# Side-chain replacements in a nanobody against a DUF4258 protein

The target is an archaeal DUF4258 domain-containing protein.

Target sequence: MRNIIFEIIDKTGRKIHLSKERWGKHIRLLHPEIIKPEEVAEVLKKPEIINESDRGENVRWYYKYDKRRKEYFKVSVKYLNGTGYVITAHYTRKIE

Starting nanobody, numbered sequentially along the chain: EVQLVESGGGLVQPGGSLRLSCAASGRTSDIDIMGWYRQAPGKGRELVAGIEVFEGSTGYADSVKGRFTISRDNAKNTLYLQMNSLRPEDTAVYYCAFKGLGSYSVGPEYIDYWGQGTLVTVSS

All structures and outcomes described here are computed predictions of the binding interface, not experimental measurements.

## 1. T58S

The first variant carries T58S in CDR2, and the modelled interface improves. Threonine and serine both lie at the fringe of target H31, so the contacts do not explain why losing a methyl group helps. This variant becomes the template, the design on which further replacements are made.

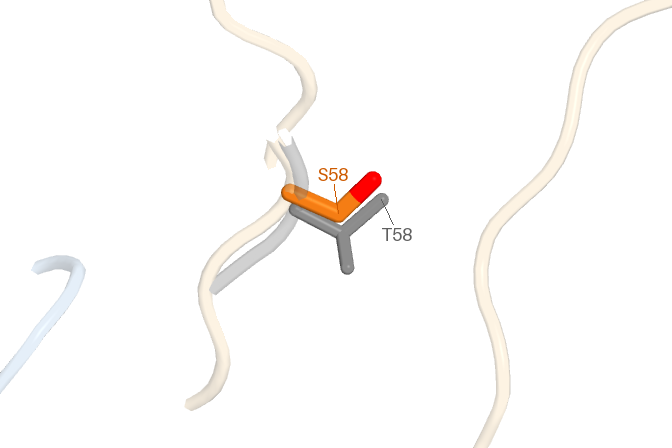
T58S, with the old side chain gray and the new one orange; target residues, blue in these close-ups, are too distant to appear here. Throughout, dashed lines are the polar contacts of just the one model drawn; a bond that most other predictions lack is treated as absent in the text.

## 2. E55I and G59K

With E55I and G59K, both in CDR2, the modelled interface deteriorates. I55 keeps the backbone hydrogen bond to target R55 but packs against target H90 instead of T88. K59 hydrogen-bonds to the backbone of target L30, which glycine only grazed.

The nanobody shifts, gaining salt bridges to target K78 and R22, while its framework residue L47 loses target L29 and L30. The new charge pairs apparently fail to repay the lost hydrophobic packing. The template is kept.

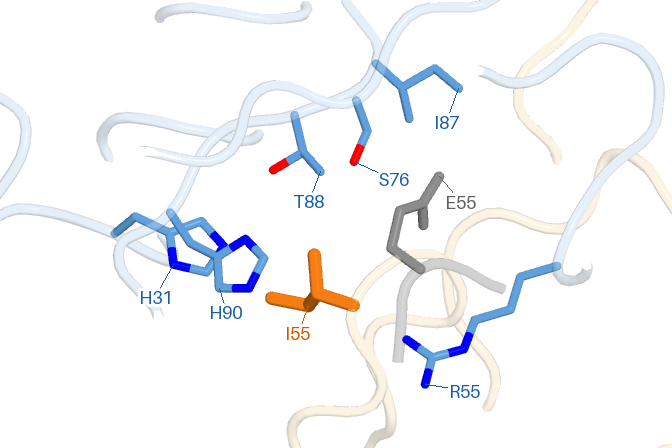
E55I among target H31, R55, S76, I87, T88 and H90.

## 3. I33V and S57I

Combining I33V in CDR1 with S57I in CDR2 makes the modelled interface deteriorate sharply. V33 remains marginally in contact with target H26 but no longer reaches L30. I57 rests on target H90 as serine did, and binder F54 even gains packing against target S53, R55 and W61. These contacts offer no clear cause for so large a decline, and neither replacement is retained.

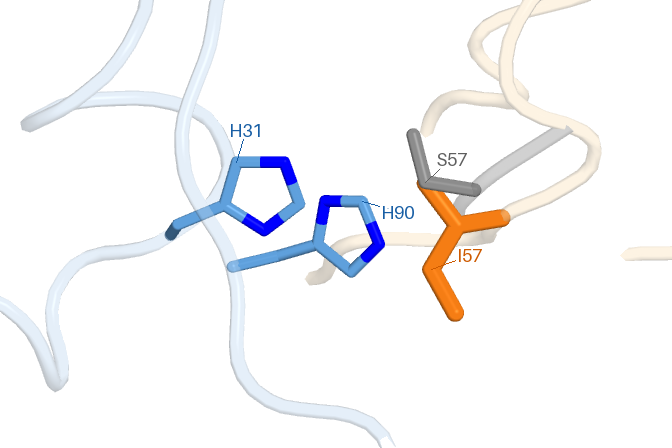
S57I beside target H31 and H90.

## 4. G59I

G59I on its own causes a large deterioration of the modelled interface. The template's CDR2 glycine lies just within reach of target L30 and H31, whereas the variant cannot be placed reliably on the target. A rigid, β-branched side chain may be too bulky here, or may disturb the local backbone. Glycine stays.

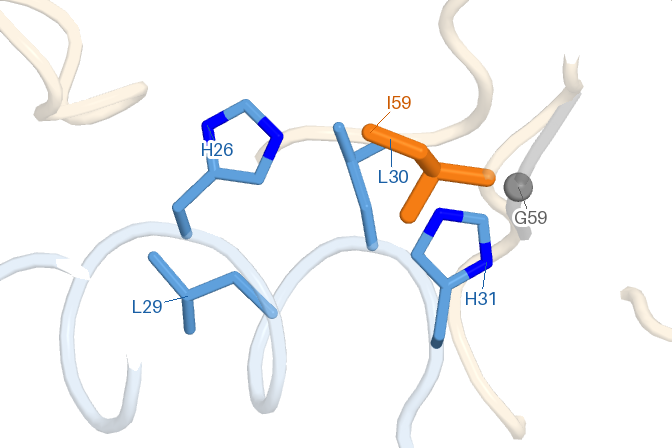
G59I overlaid on the template's pose, near target H26, L29, L30 and H31.

## 5. G50F and E55V

This variant pairs G50F with E55V in CDR2, and the modelled interface deteriorates severely. No dependable binding arrangement is predicted. G50 sits at the edge of target L30, where a phenyl ring might crowd the surface, while E55 packs on target T88, where valine would offer less reach and no charge. Either could be responsible, and both are discarded.

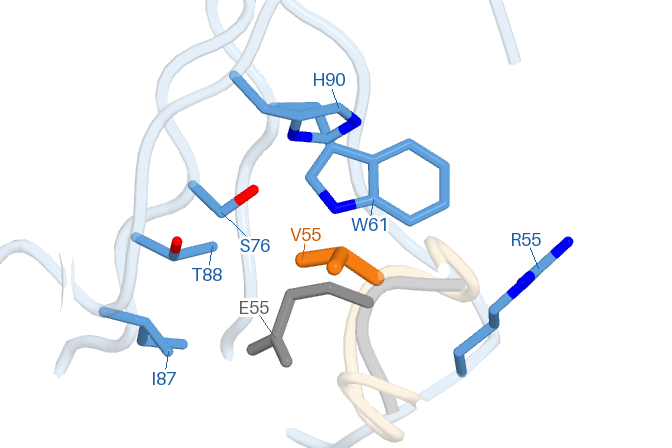
E55V with target R55, W61, S76, I87, T88 and H90.

## 6. S58W and G107N

When S58W in CDR2 accompanies G107N in CDR3, the modelled interface deteriorates markedly. Despite their added bulk, W58 still only brushes target H31, and N107 only brushes target K25 and L29. Binder E55 gains packing on target I87. The contacts leave the decline unexplained, and the template stands.

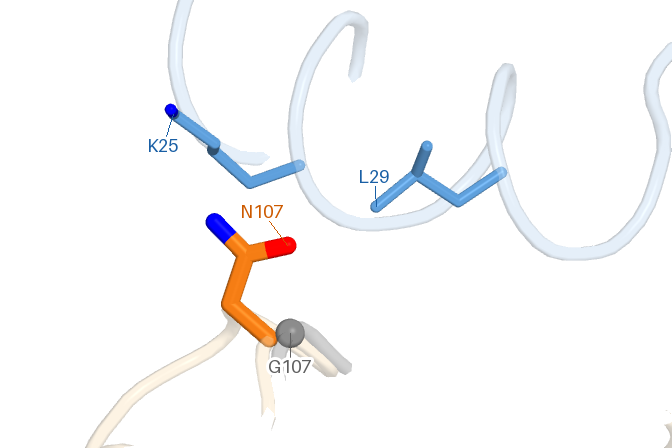
G107N next to target K25 and L29.

## 7. G59D and S103G

The modelled interface deteriorates greatly with G59D in CDR2 and S103G in CDR3, and the nanobody's placement becomes uncertain. Aspartate brings charge and bulk to the glycine site beside target L30 and H31. S103 has only slight contact with target E21, although glycine could loosen its loop. The earlier G59I result makes position 59 a suspect without proving the case. The pair is dropped.

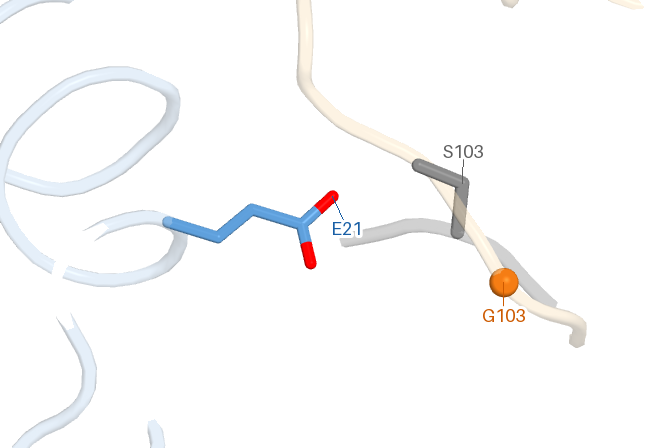
S103G superimposed on the template's pose, beside target E21.

## 8. S105R

The CDR3 replacement S105R makes the modelled interface deteriorate steeply. Serine lightly contacts target E21 and K25, but with arginine no credible pose emerges. Although arginine could in principle pair with the glutamate, it would also bring a long, positive side chain near the lysine. Crowding or repulsion may therefore dominate, and S105 is kept.

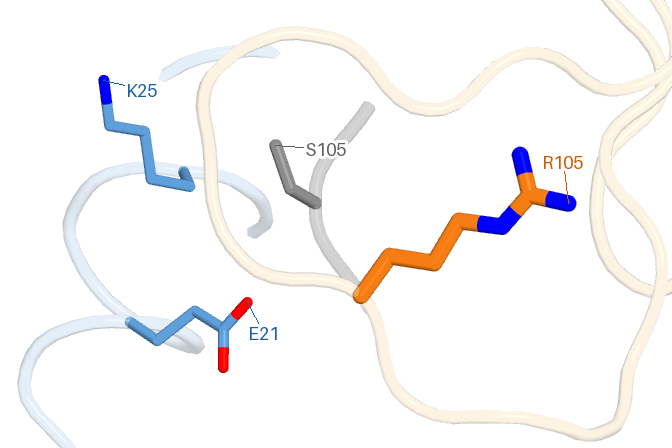
S105R laid onto the template's pose, with target E21 and K25.

## 9. S58I and Y104R

With S58I in CDR2 and Y104R in CDR3, the modelled interface is essentially unchanged. I58 remains peripheral to target H31. R104 preserves tyrosine's packing on target R22 and its backbone hydrogen bond to target H26, and adds packing on H26 and I87. Binder S105 also gains a backbone hydrogen bond to target E21.

Arginine's long chain and flat end can plausibly stand in for a ring, at least in this combination. With no net gain, the template remains.

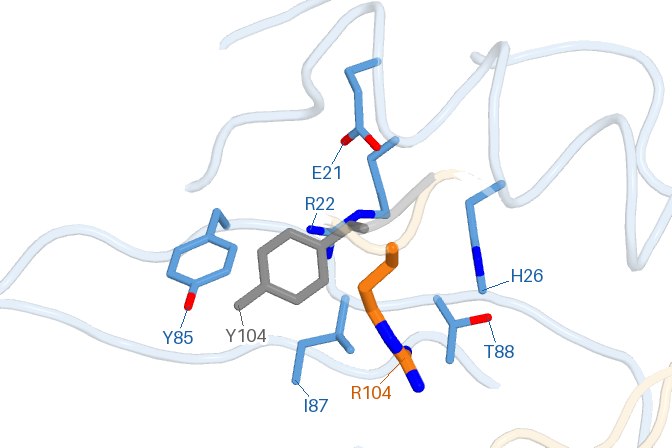
Y104R amid target E21, R22, H26, Y85, I87 and T88.

## 10. E52Q and G107P

Introducing E52Q in CDR2 and G107P in CDR3 brings a severe deterioration of the modelled interface, with no trustworthy pose. In the template, E52 hydrogen-bonds to target H26, H31 and T88 and packs against L30. Glutamine has a similar shape but loses the charge and turns an acceptor into a donor. Proline, meanwhile, restricts the backbone near target K25 and L29. The effects cannot be separated, and neither replacement survives.

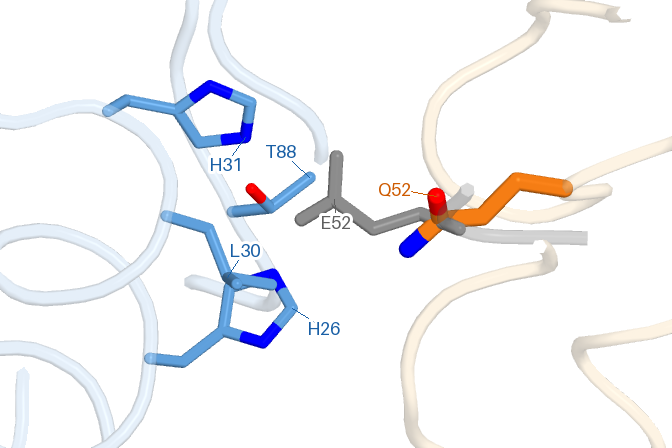
E52Q surrounded by target H26, L30, H31 and T88.

## 11. G59S

G59S is made alone in CDR2, and the modelled interface deteriorates drastically. Even this small addition beside target L30 and H31 leaves the complex without a well-defined pose. Together with the isoleucine and aspartate variants, this suggests a need for glycine's minimal size or backbone freedom. Flexible lysine did reach the target backbone, but only in a shifted, poorer complex. G59 is retained.

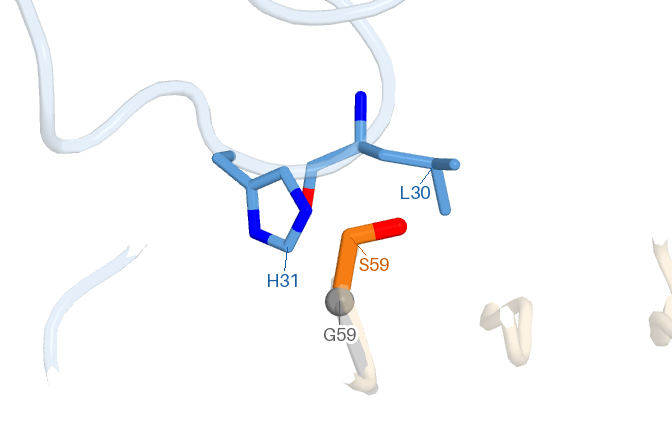
G59S placed on the template's pose, near target L30 and H31.

## 12. Y104S

Under Y104S in CDR3, the modelled interface deteriorates strongly, and the prediction no longer settles on a convincing complex. Serine could still supply the backbone hydrogen bond to target H26, but it lacks the ring that packs on target R22. Since the arginine variant held up, side-chain reach may matter more than aromaticity. The template keeps tyrosine.

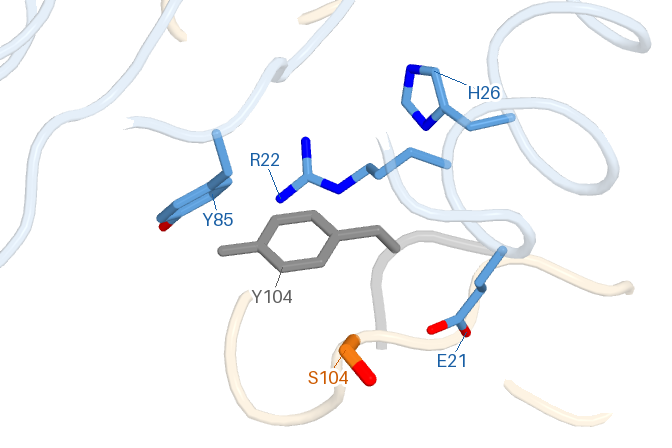
Y104S overlaid on the template's pose, with target E21, R22, H26 and Y85.

## 13. F54Y and Y104W

F54Y in CDR2 and Y104W in CDR3 together make the modelled interface deteriorate heavily. The variant has no reliable placement. Tyrosine adds a hydroxyl to a ring that only skims target R55 and W61, while tryptophan widens the side chain against target R22. Either enlargement may fit poorly, and both are set aside.

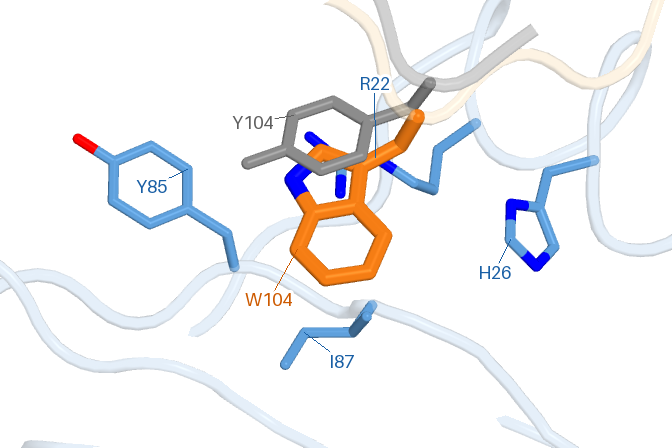
Y104W near target R22, H26, Y85 and I87.

## 14. I33L and F54I

With I33L in CDR1 and F54I in CDR2, the modelled interface improves. L33 packs on target H26, which isoleucine scarcely reached. Where phenylalanine made glancing contact, I54 packs against target R55, G56, V59 and W61 and forms a backbone hydrogen bond to R55. A compact aliphatic group seems to suit this patch of loop and strand.

The pose also shifts. Binder D32 gains a salt bridge to target R22, and binder E55 a hydrogen bond to target S76. Among the losses are the salt bridge from binder K65 to target E33 and the packing of Y104 on target R22. Credit cannot be divided between the replacements, and both enter the template.

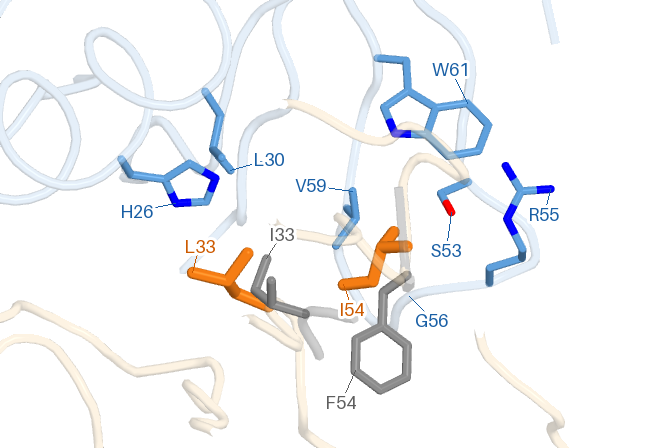
F54I and I33L with target H26, L30, S53, R55, G56, V59 and W61.

## 15. D32E and E52D

Exchanging the acids through D32E in CDR1 and E52D in CDR2 causes the modelled interface to deteriorate sharply, leaving the pose unresolved. Both charges are preserved, so geometry is the likelier cause. The longer E32 may disturb the salt bridge to target R22, or the shorter D52 may fall short of target H26, H31 and T88. The template is unchanged.

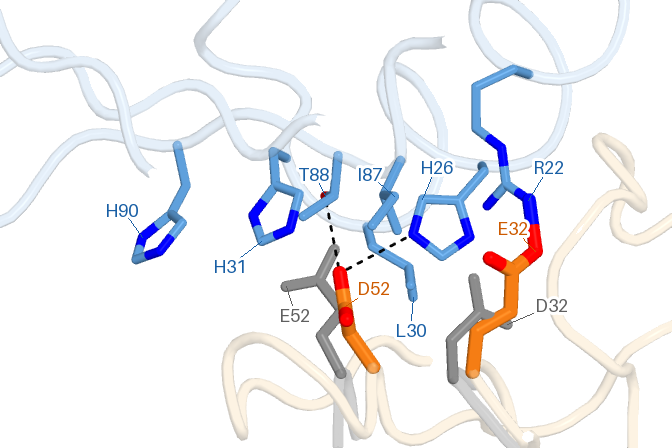
E52D and D32E among target R22, H26, L30, H31, I87, T88 and H90.

## 16. S57E

A large deterioration of the modelled interface follows S57E in CDR2. Serine packs on target H90, while the glutamate variant yields no dependable pose, even with positive target residues R55 and K74 nearby. The isoleucine variant at this position also fared badly, though with a second replacement, so the site may prefer a small residue. S57 stays.

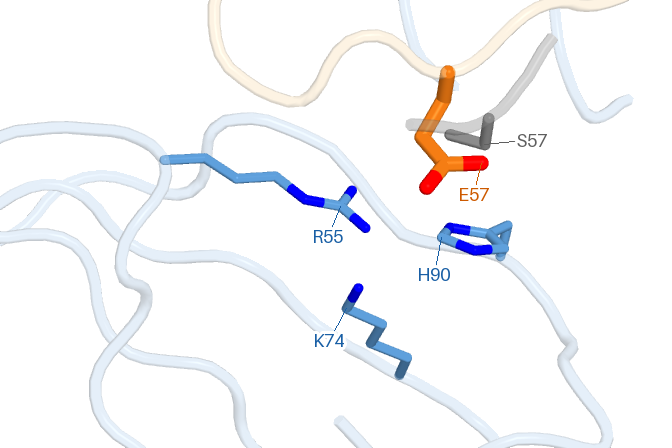
S57E beside target R55, K74 and H90.

## 17. I54N

The modelled interface deteriorates with I54N in CDR2. Asparagine retains the backbone hydrogen bond to target R55 but loses the packing on R55, G56, V59 and W61. The nanobody shifts, recovering the salt bridge to target E33 while giving up the one to target R22. Because asparagine is close to isoleucine in size, this single replacement suggests that nonpolar packing matters here. I54 is kept.

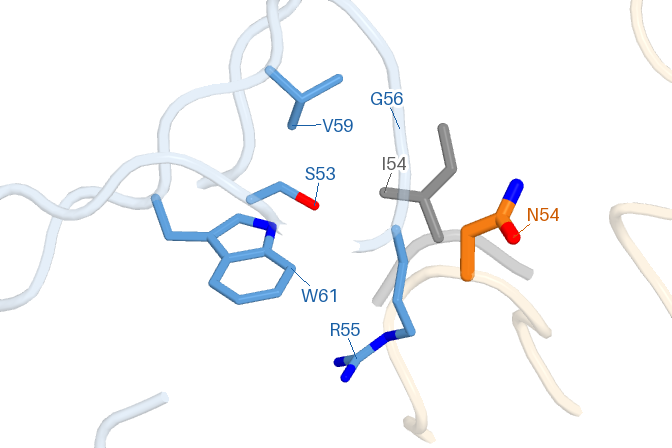
I54N with target S53, R55, G56, V59 and W61.

## 18. D32G and V106A

This variant combines D32G in CDR1 with V106A in CDR3, and the modelled interface improves. G32 gives up aspartate's salt bridge to target R22 and its packing on I87. Whereas V106 has no consistent contact in the template, A106 packs on target H26 and uses its backbone to hydrogen-bond to H26 and to the backbone of target K25.

In the shifted pose, binder E52 gains packing on target H26 and L30, and K65 again pairs with target E33. A potentially repulsive approach of binder K99 to target R22 disappears, although so does the packing of L33 on target H26. Smaller side chains may let CDR3 settle against the target helix, but neither replacement is tested alone. Both are adopted.

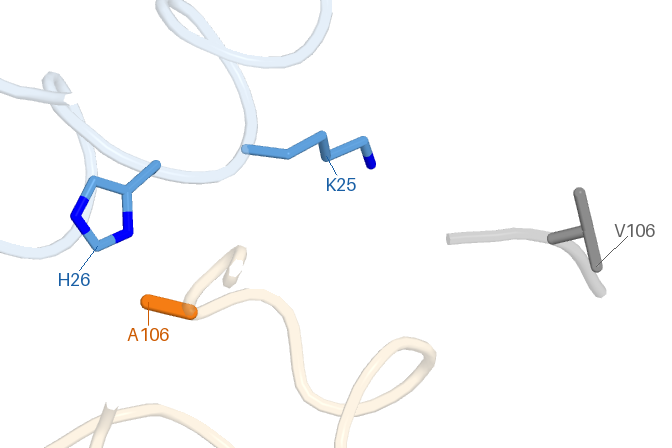
V106A beside target K25 and H26, with the previous binder laid onto the new pose.

## What the target asks of a binder

The best design carries D32G, I33L, F54I, T58S and V106A. Its modelled interface is greatly improved over the starting one and is predicted with confidence.

Final sequence: EVQLVESGGGLVQPGGSLRLSCAASGRTSDIGLMGWYRQAPGKGRELVAGIEVIEGSSGYADSVKGRFTISRDNAKNTLYLQMNSLRPEDTAVYYCAFKGLGSYSAGPEYIDYWGQGTLVTVSS

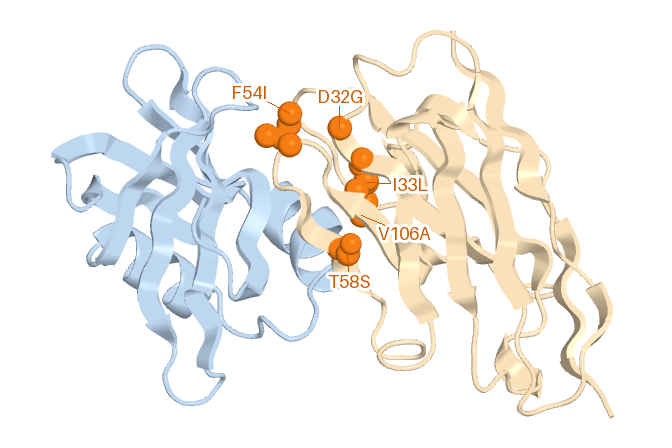
The final complex, with the target pale blue, the nanobody pale orange and side chains that differ from the start shown as orange spheres.

In CDR2, the predictions favor glutamate at position 52, hydrogen-bonded to target H26, H31 and T88, although its alternatives were only tried in pairs. They also favor a compact hydrophobic residue at 54 against the target's R55–G56 loop, glutamate at 55 beside target S76 and T88, serine at 57 against target H90, and glycine at 59.

Along the target helix, they favor a CDR3 that lies close enough to use its backbone. Position 104 suits a long side chain such as tyrosine, or possibly arginine. The small residues S105, A106 and G107 follow target E21, R22, K25 and H26, and binder E109 pairs with K25. The framework contributes too: L47 covers target L29 and L30, Y60 forms a backbone hydrogen bond with L30, and K65 pairs with target E33.

The predictions argue against adding a side chain at binder position 59, placing glutamate at 57 or arginine at 105, shrinking 104 to serine, or putting polar asparagine at 54. Overall, they favor close packing and backbone hydrogen bonds over added bulk or any single extra salt bridge.